# Nanobody substitutions against a bacterial thioesterase

A lone tryptophan stood out in the binding site of this thioesterase from Gammaproteobacteria, on a set of strands that mixed nonpolar side chains with arginines and glutamates. All structures and binding outcomes described here were computed, and none was measured at the bench.

Target sequence: MDAFGHVNNVAYFRYFETARIALFEKADFADREAASGIGPILAATDCRFRIPLTYPDTVTVASWIEEVQEEQFTMGHAVFSHAHGRVAAEGFGRIVAYDYGRRCKSRLDTELRQRLLKLGRAD

Starting nanobody (VHH): QVQLQESGGGLVQAGGSLRLSCTTSGFTMRRANLSWFRQAPGEEREFVGAILNPGGYLYYADSVKGRFTISRDNAKNTFYLQMNSLKTEDTAVYYCAAQLLGPGNTNDAQYWGQGTQVTVSS

This is the structural model for those sequences.
Amino acid sequence: MDAFGHVNNVAYFRYFETARIALFEKADFADREAASGIGPILAATDCRFRIPLTYPDTVTVASWIEEVQEEQFTMGHAVFSHAHGRVAAEGFGRIVAYDYGRRCKSRLDTELRQRLLKLGRAD
Amino acid sequence: QVQLQESGGGLVQAGGSLRLSCTTSGFTMRRANLSWFRQAPGEEREFVGAILNPGGYLYYADSVKGRFTISRDNAKNTFYLQMNSLKTEDTAVYYCAAQLLGPGNTNDAQYWGQGTQVTVSS
């Protein structure tokens, strides 16, 4: 919160991170990383602001999968303000499959790609 | 001219069902973020659920998840709130809302309906 009672811009990236972690849990990334040493790494992210948020407010952070490629996938995020009844901010995250043992990019295997696509469609 | 109008409110016994409608005009509903809110006397307006773009994904408040369902009929310019297993605490004025997205994440417009009363008796 800034000195004028507005949600500062850094808070939106924290909203996005929380939503991203929840999706990673549903996709079983932790179990997969433990078994193979391959896990997600955030390669790029952004946030675009539509309206400033103020306190008090409760928000819903919407997340979805935009596309899945061989070594990466993209997520979209939106912060929906309950007080304003509208999306206040949107974001983007590019996630790369990364082999931490070999320190290089890795492929998203077929099972993981299928789980990501299902999660992007399920609510 | 953009307009939203709720209908379908009324008196219903606890455990019953009710379907609210929000009839829209003056915009392309498929491209809007659509939501339902409610407000009990003396309380702040409470989020009920939304259809958010892209993809038209559905989001619900925890208090109504599993009991309420949002749907839309683009051909009729109408979206709905199906309320099942109603409880007395669901008593409120229900509002529909639309956020029309502008180009470049700017010039958004927000519109609200005038509300419809739902009363759940024990």

Residues are numbered sequentially along each chain, not by an antibody scheme. At the start, the binder's framework residues F37 and F47 lay against target F80 and H82. Of its three binding loops, CDR2 covered target T60, A62 and W64, while CDR3 reached target R48, R50, R86 and V87. Each design was compared with the template, meaning the best design so far, initially the starting nanobody.

## Design 1: G102->D, N105->Y

With G102->D and N105->Y in CDR3, the design ranked about level with the template and was not kept. Binder N105 had hydrogen-bonded to target R50, whereas the longer tyrosine bonded to target R48 and E90, perhaps an even trade. Binder position 102 only grazed target R50 as either glycine or aspartate.

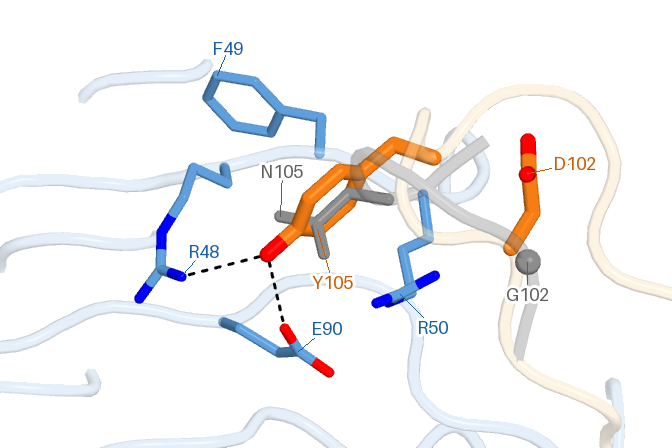
N105->Y and G102->D near target R48, R50 and E90, with old side chains gray, new ones orange and target residues blue. Here and below, any dashes link polar atoms that lie close in one sampled model; the text goes by what most predictions agree on, which may be fewer bonds.

## Design 2: P54->Y, Q99->W, A109->Q, Q110->Y

Together, P54->Y, Q99->W, A109->Q and Q110->Y were predicted to impair binding. In the template, binder P54 rested on target W64, and the two CDR3 glutamines hydrogen-bonded to the backbone of target V87 and G85. Three large aromatics may have crowded these contacts, but the variant had no reliable pose to confirm it.

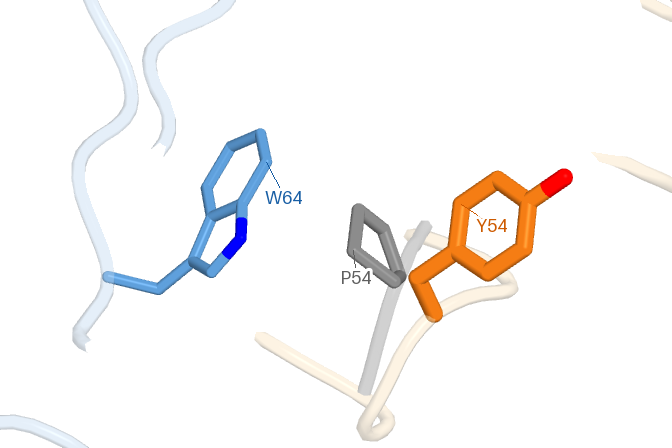
P54->Y beside target W64, with the variant laid onto the template's pose.

## Design 3: Q99->M, Q110->D

The CDR3 pair Q99->M and Q110->D ranked far higher and became the template. Both glutamines' hydrogen bonds to the target backbone disappeared. Instead, the flexible methionine lay against target R50, R86 and V87, and the negatively charged aspartate formed a salt bridge with target R86.

The whole binder also shifted. Its R31 gained a salt bridge with target E66 and its N33 met target V87, while its F37 left target F80 and H82. The gain could have come from either substitution or from the new seating.

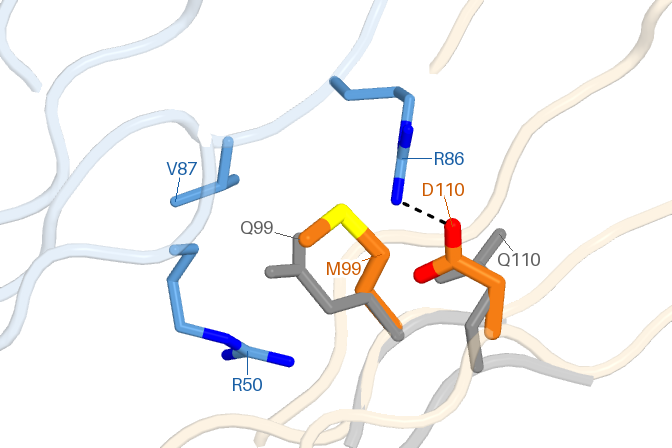
Q99->M and Q110->D near target R50, R86 and V87, with the old binder laid onto the new pose.

## Design 4: Y57->H, N105->I

Combining Y57->H in CDR2 with N105->I in CDR3 ranked far lower. Binder Y57 had touched target A62 and hydrogen-bonded to the backbone of target S63, while the backbone of binder N105 had bonded to target R48. The variant could not be placed with confidence, leaving the cause unclear.

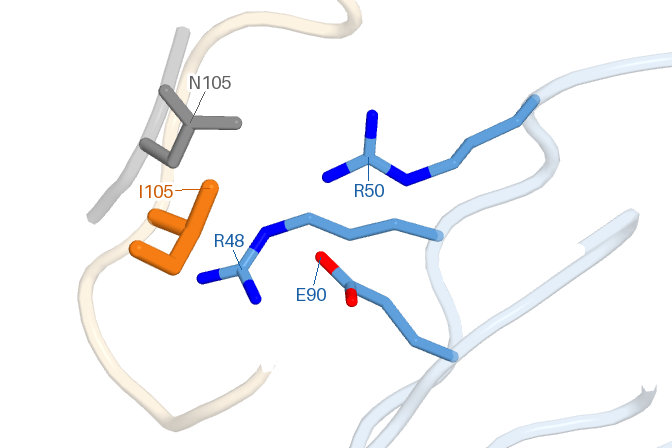
N105->I near target R48, R50 and E90.

## Design 5: T28->D, Y57->F, M99->Q, D108->N

The substitutions T28->D, Y57->F, M99->Q and D108->N were predicted to impair binding severely. Binder D108 had formed salt bridges with target R48 and R50, which neutral asparagine cannot do, and phenylalanine lacked the hydroxyl of binder Y57. Either loss may have mattered, although no dependable pose emerged. Binder T28, in CDR1, had made no consistent contact.

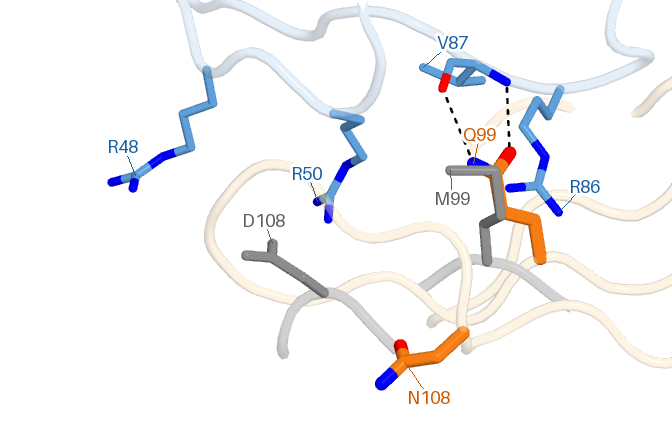
M99->Q and D108->N near target R48, R50, R86 and V87.

## Design 6: L101->H, G102->L, T106->V, N107->G

A CDR3 carrying L101->H, G102->L, T106->V and N107->G ranked far lower. Binder L101 had nestled against target V87 and E90, and the backbone of binder G102 had bonded to that glutamate. The new pose was uncertain, but a polar ring may have suited the valine poorly, and removing one glycine while adding another could have reshaped the loop.

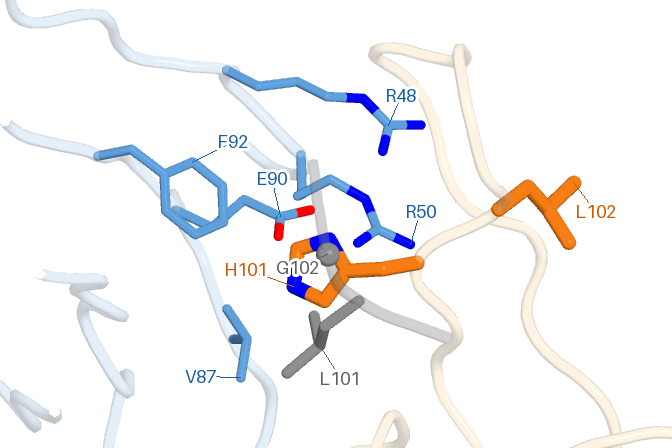
L101->H and G102->L near target V87, E90 and F92, laid onto the template's pose.

## Design 7: G55->H, L101->H

Predicted binding was greatly impaired by G55->H with L101->H. Binder G55, in CDR2, had only brushed target A122 and D123. The recurrence of histidine at binder position 101 cast suspicion on losing the leucine beside target V87, though that substitution was never tested alone and this variant had no trustworthy pose.

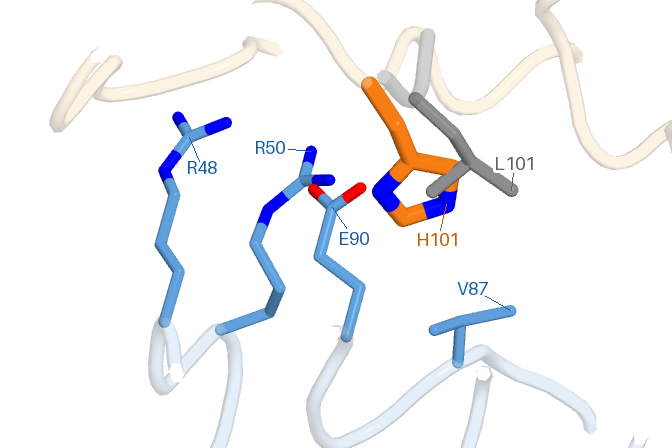
L101->H near target R50, V87 and E90, laid onto the template's pose.

## Design 8: N33->Y, A50->W, G56->R, N107->Q

The design with N33->Y, A50->W, G56->R and N107->Q ranked far below the template. Binder N33 in CDR1 had contacted target V87, and binder A50 in CDR2 had contacted target F80. All four side chains grew, so crowding was a plausible cause, but the binder's placement was too uncertain to tell.

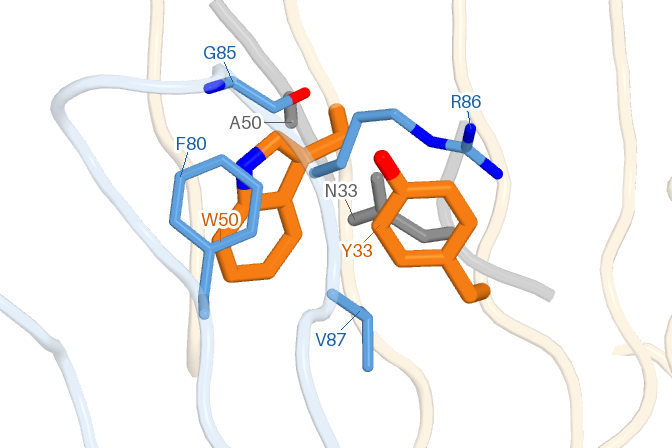
N33->Y and A50->W near target F80, G85, R86 and V87.

## Design 9: G55->Y, Y59->V, L100->F, D110->N

Introducing G55->Y, Y59->V, L100->F and D110->N was predicted to impair binding sharply. The ring of binder Y59 had spanned target T60, F80 and H82, a stretch that valine was probably too short to cover. Asparagine also removed the charge that had paired with target R86. Without a reliable pose, these remained possibilities.

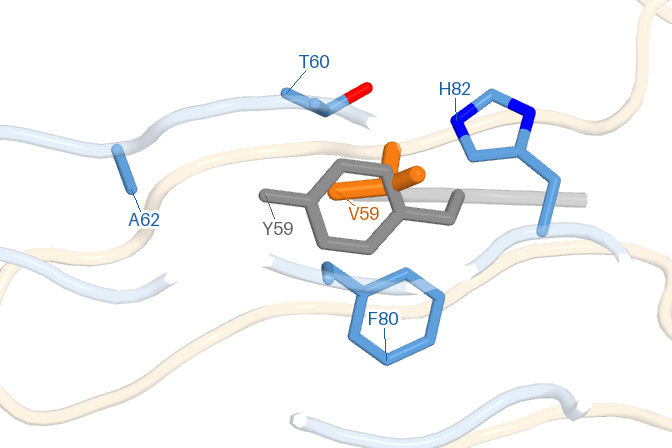
Y59->V near target T60, A62, F80 and H82.

## Design 10: L101->N, D110->Y

With L101->N and D110->Y, the design ranked much lower. One substitution replaced the nonpolar partner of target V87 with a small amide, and the other removed an acidic partner of target R86. Either could have unsettled CDR3, and no convincing complex was modelled.

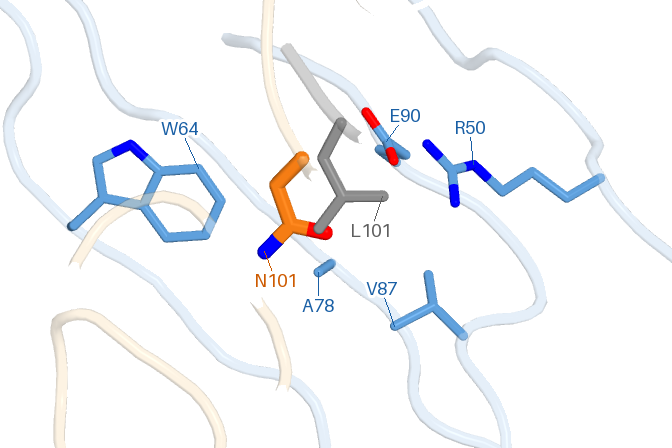
L101->N near target R50, A78, V87 and E90.

## Design 11: Y57->S, D108->W

The pair Y57->S and D108->W ranked lower. The short serine scarcely reached target A62 and lacked the tyrosine's bond to target S63. The tryptophan leaned on target F49 and R50 but gave up salt bridges to target R48 and R50, and two CDR3 backbone bonds to those arginines vanished too. New contacts with target F80 and V87 apparently did not compensate.

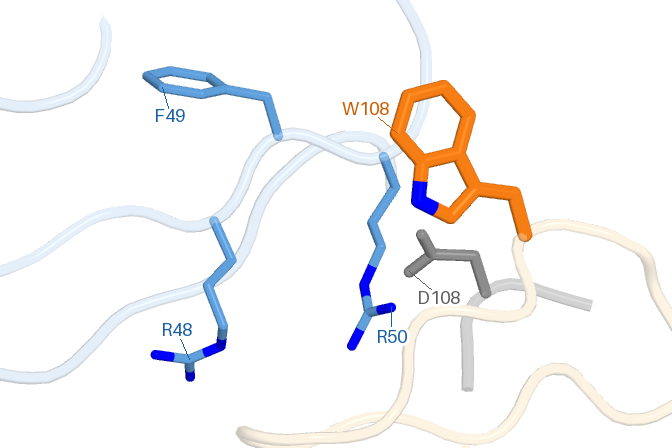
D108->W near target R48, F49 and R50.

## Design 12: R31->E, Y57->F, M99->Q, N105->V

A far lower rank followed R31->E, Y57->F, M99->Q and N105->V. Glutamate reversed the charge with which binder R31 had engaged target E66, but no firm pose showed the consequence. This design also shared Y57->F and M99->Q with design 5, so the charge reversal was not necessarily responsible.

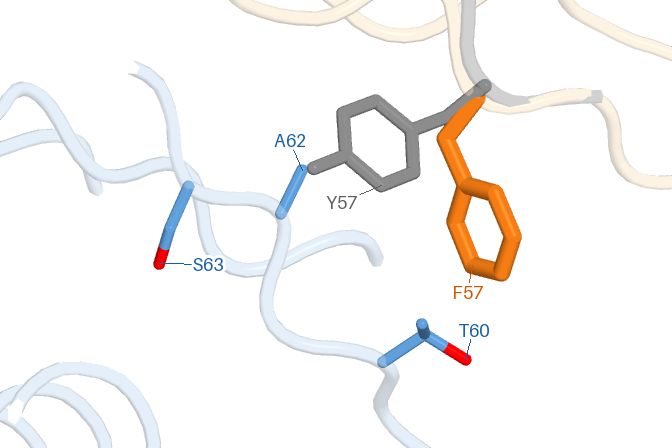
Y57->F near target T60, A62 and S63, laid onto the template's pose.

## Design 13: N33->L, M99->Q

Pairing N33->L with M99->Q was predicted to improve binding, and this design replaced design 3 as the template. Binder N33 had touched only target V87, whereas leucine reached target F80 and R86 as well, a plausible fit for this largely nonpolar patch. The restored glutamine regained its hydrogen bond to the backbone of target V87. M99->Q was therefore acceptable in this setting, despite its presence in designs 5 and 12.

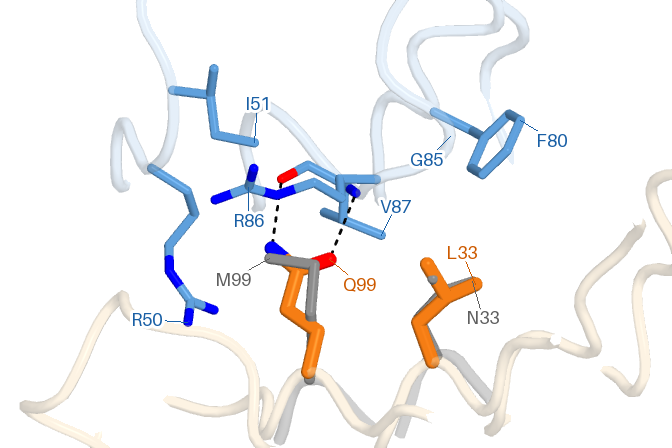
N33->L and M99->Q near target R50, F80, R86 and V87.

## Design 14: P54->A, L101->V

The rank was essentially unchanged by P54->A and L101->V, so the template stayed. Alanine still rested on target W64, and valine kept the contact with target V87 while losing target E90. Unlike histidine and asparagine, valine preserved the nonpolar character of binder position 101, which may explain why it was tolerated.

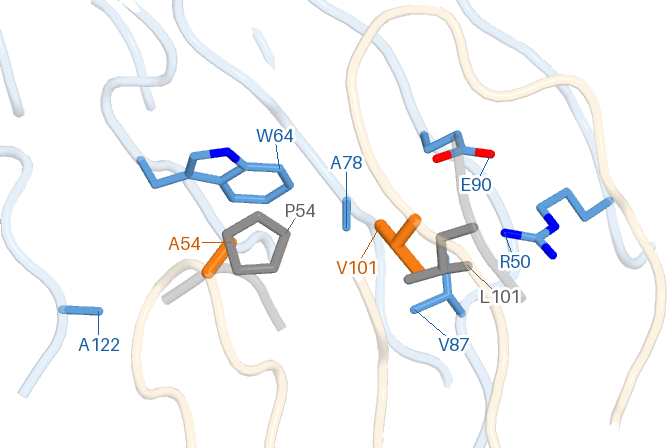
L101->V and P54->A near target W64, V87 and E90.

## Design 15: R31->E, N105->V

Predicted binding held about steady with R31->E and N105->V, and neither was carried forward. The salt bridge to target E66 gave way to two neighbouring negative charges. Meanwhile binder position 105, without a stable contact in this template, settled against target R50 and bonded to it through the backbone. The effects may have cancelled, or both may have been small.

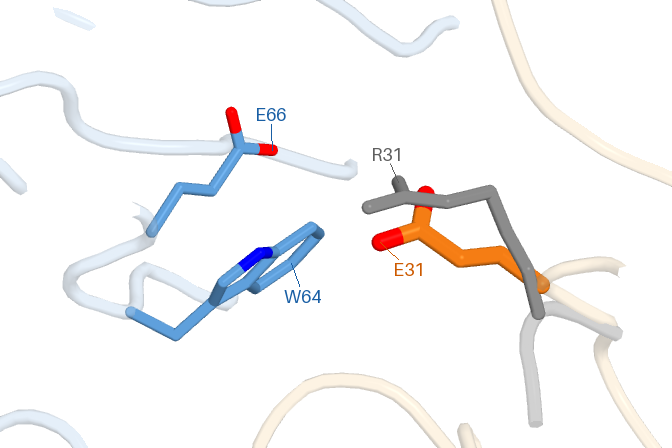
R31->E near target W64 and E66.

## Design 16: Y57->H, N105->I, N107->D, D110->Q

The design combining Y57->H, N105->I, N107->D and D110->Q ranked higher and became the template. Histidine preserved the tyrosine's contacts with target A62 and S63, including the hydrogen bond. Isoleucine added packing and a backbone bond to target R50, which binder D107 only skimmed. Binder Q110 stayed against target R86 without a salt bridge, and binder D108 paired with that arginine.

Y57->H and N105->I had ranked far lower in design 4, so their effect appeared to depend on the surrounding sequence.

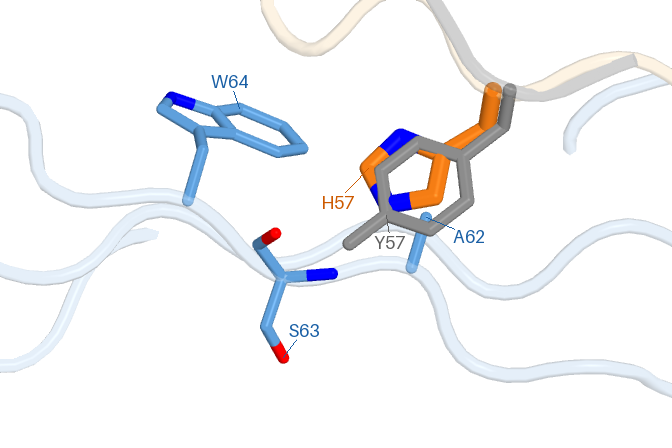
Y57->H near target A62, S63 and W64.

## The overall best design

Design 16 was the best overall and ranked far higher than the start, with a moderately confident predicted interface. It retained N33->L, Y57->H, N105->I and N107->D, while binder positions 99 and 110 had returned to glutamine.

Final sequence: QVQLQESGGGLVQAGGSLRLSCTTSGFTMRRALLSWFRQAPGEEREFVGAILNPGGHLYYADSVKGRFTISRDNAKNTFYLQMNSLKTEDTAVYYCAAQLLGPGITDDAQYWGQGTQVTVSS

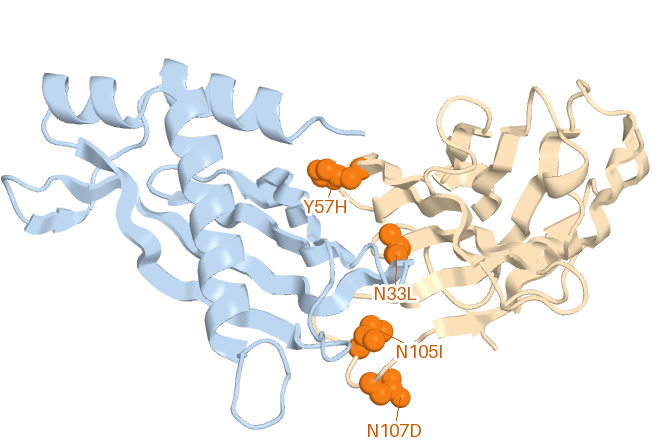
The final complex, with the target pale blue, the binder pale orange and side chains differing from the start as orange spheres.

## What this target wants from a binder

The predictions favored nonpolar cover over target F80 and V87, supplied by binder L33, the aromatic F47 and Y59, and leucine or valine at position 101. Around that patch they favored hydrogen bonds to the target backbone, from binder Q99 and from tyrosine or histidine at position 57. Target W64 accepted a compact proline or alanine at binder position 54. The target's arginines were best met by CDR3 backbone bonds and an acidic binder D108, with isoleucine at 105 and aspartate or glutamine at 110 depending on context.

The predictions disfavored designs with polar residues at binder position 101, bulky aromatics at 33, 50, 99 or 110, phenylalanine or serine at 57, valine at 59, or no charge at 108. Each of these came alongside other substitutions, so they are best treated as cautions.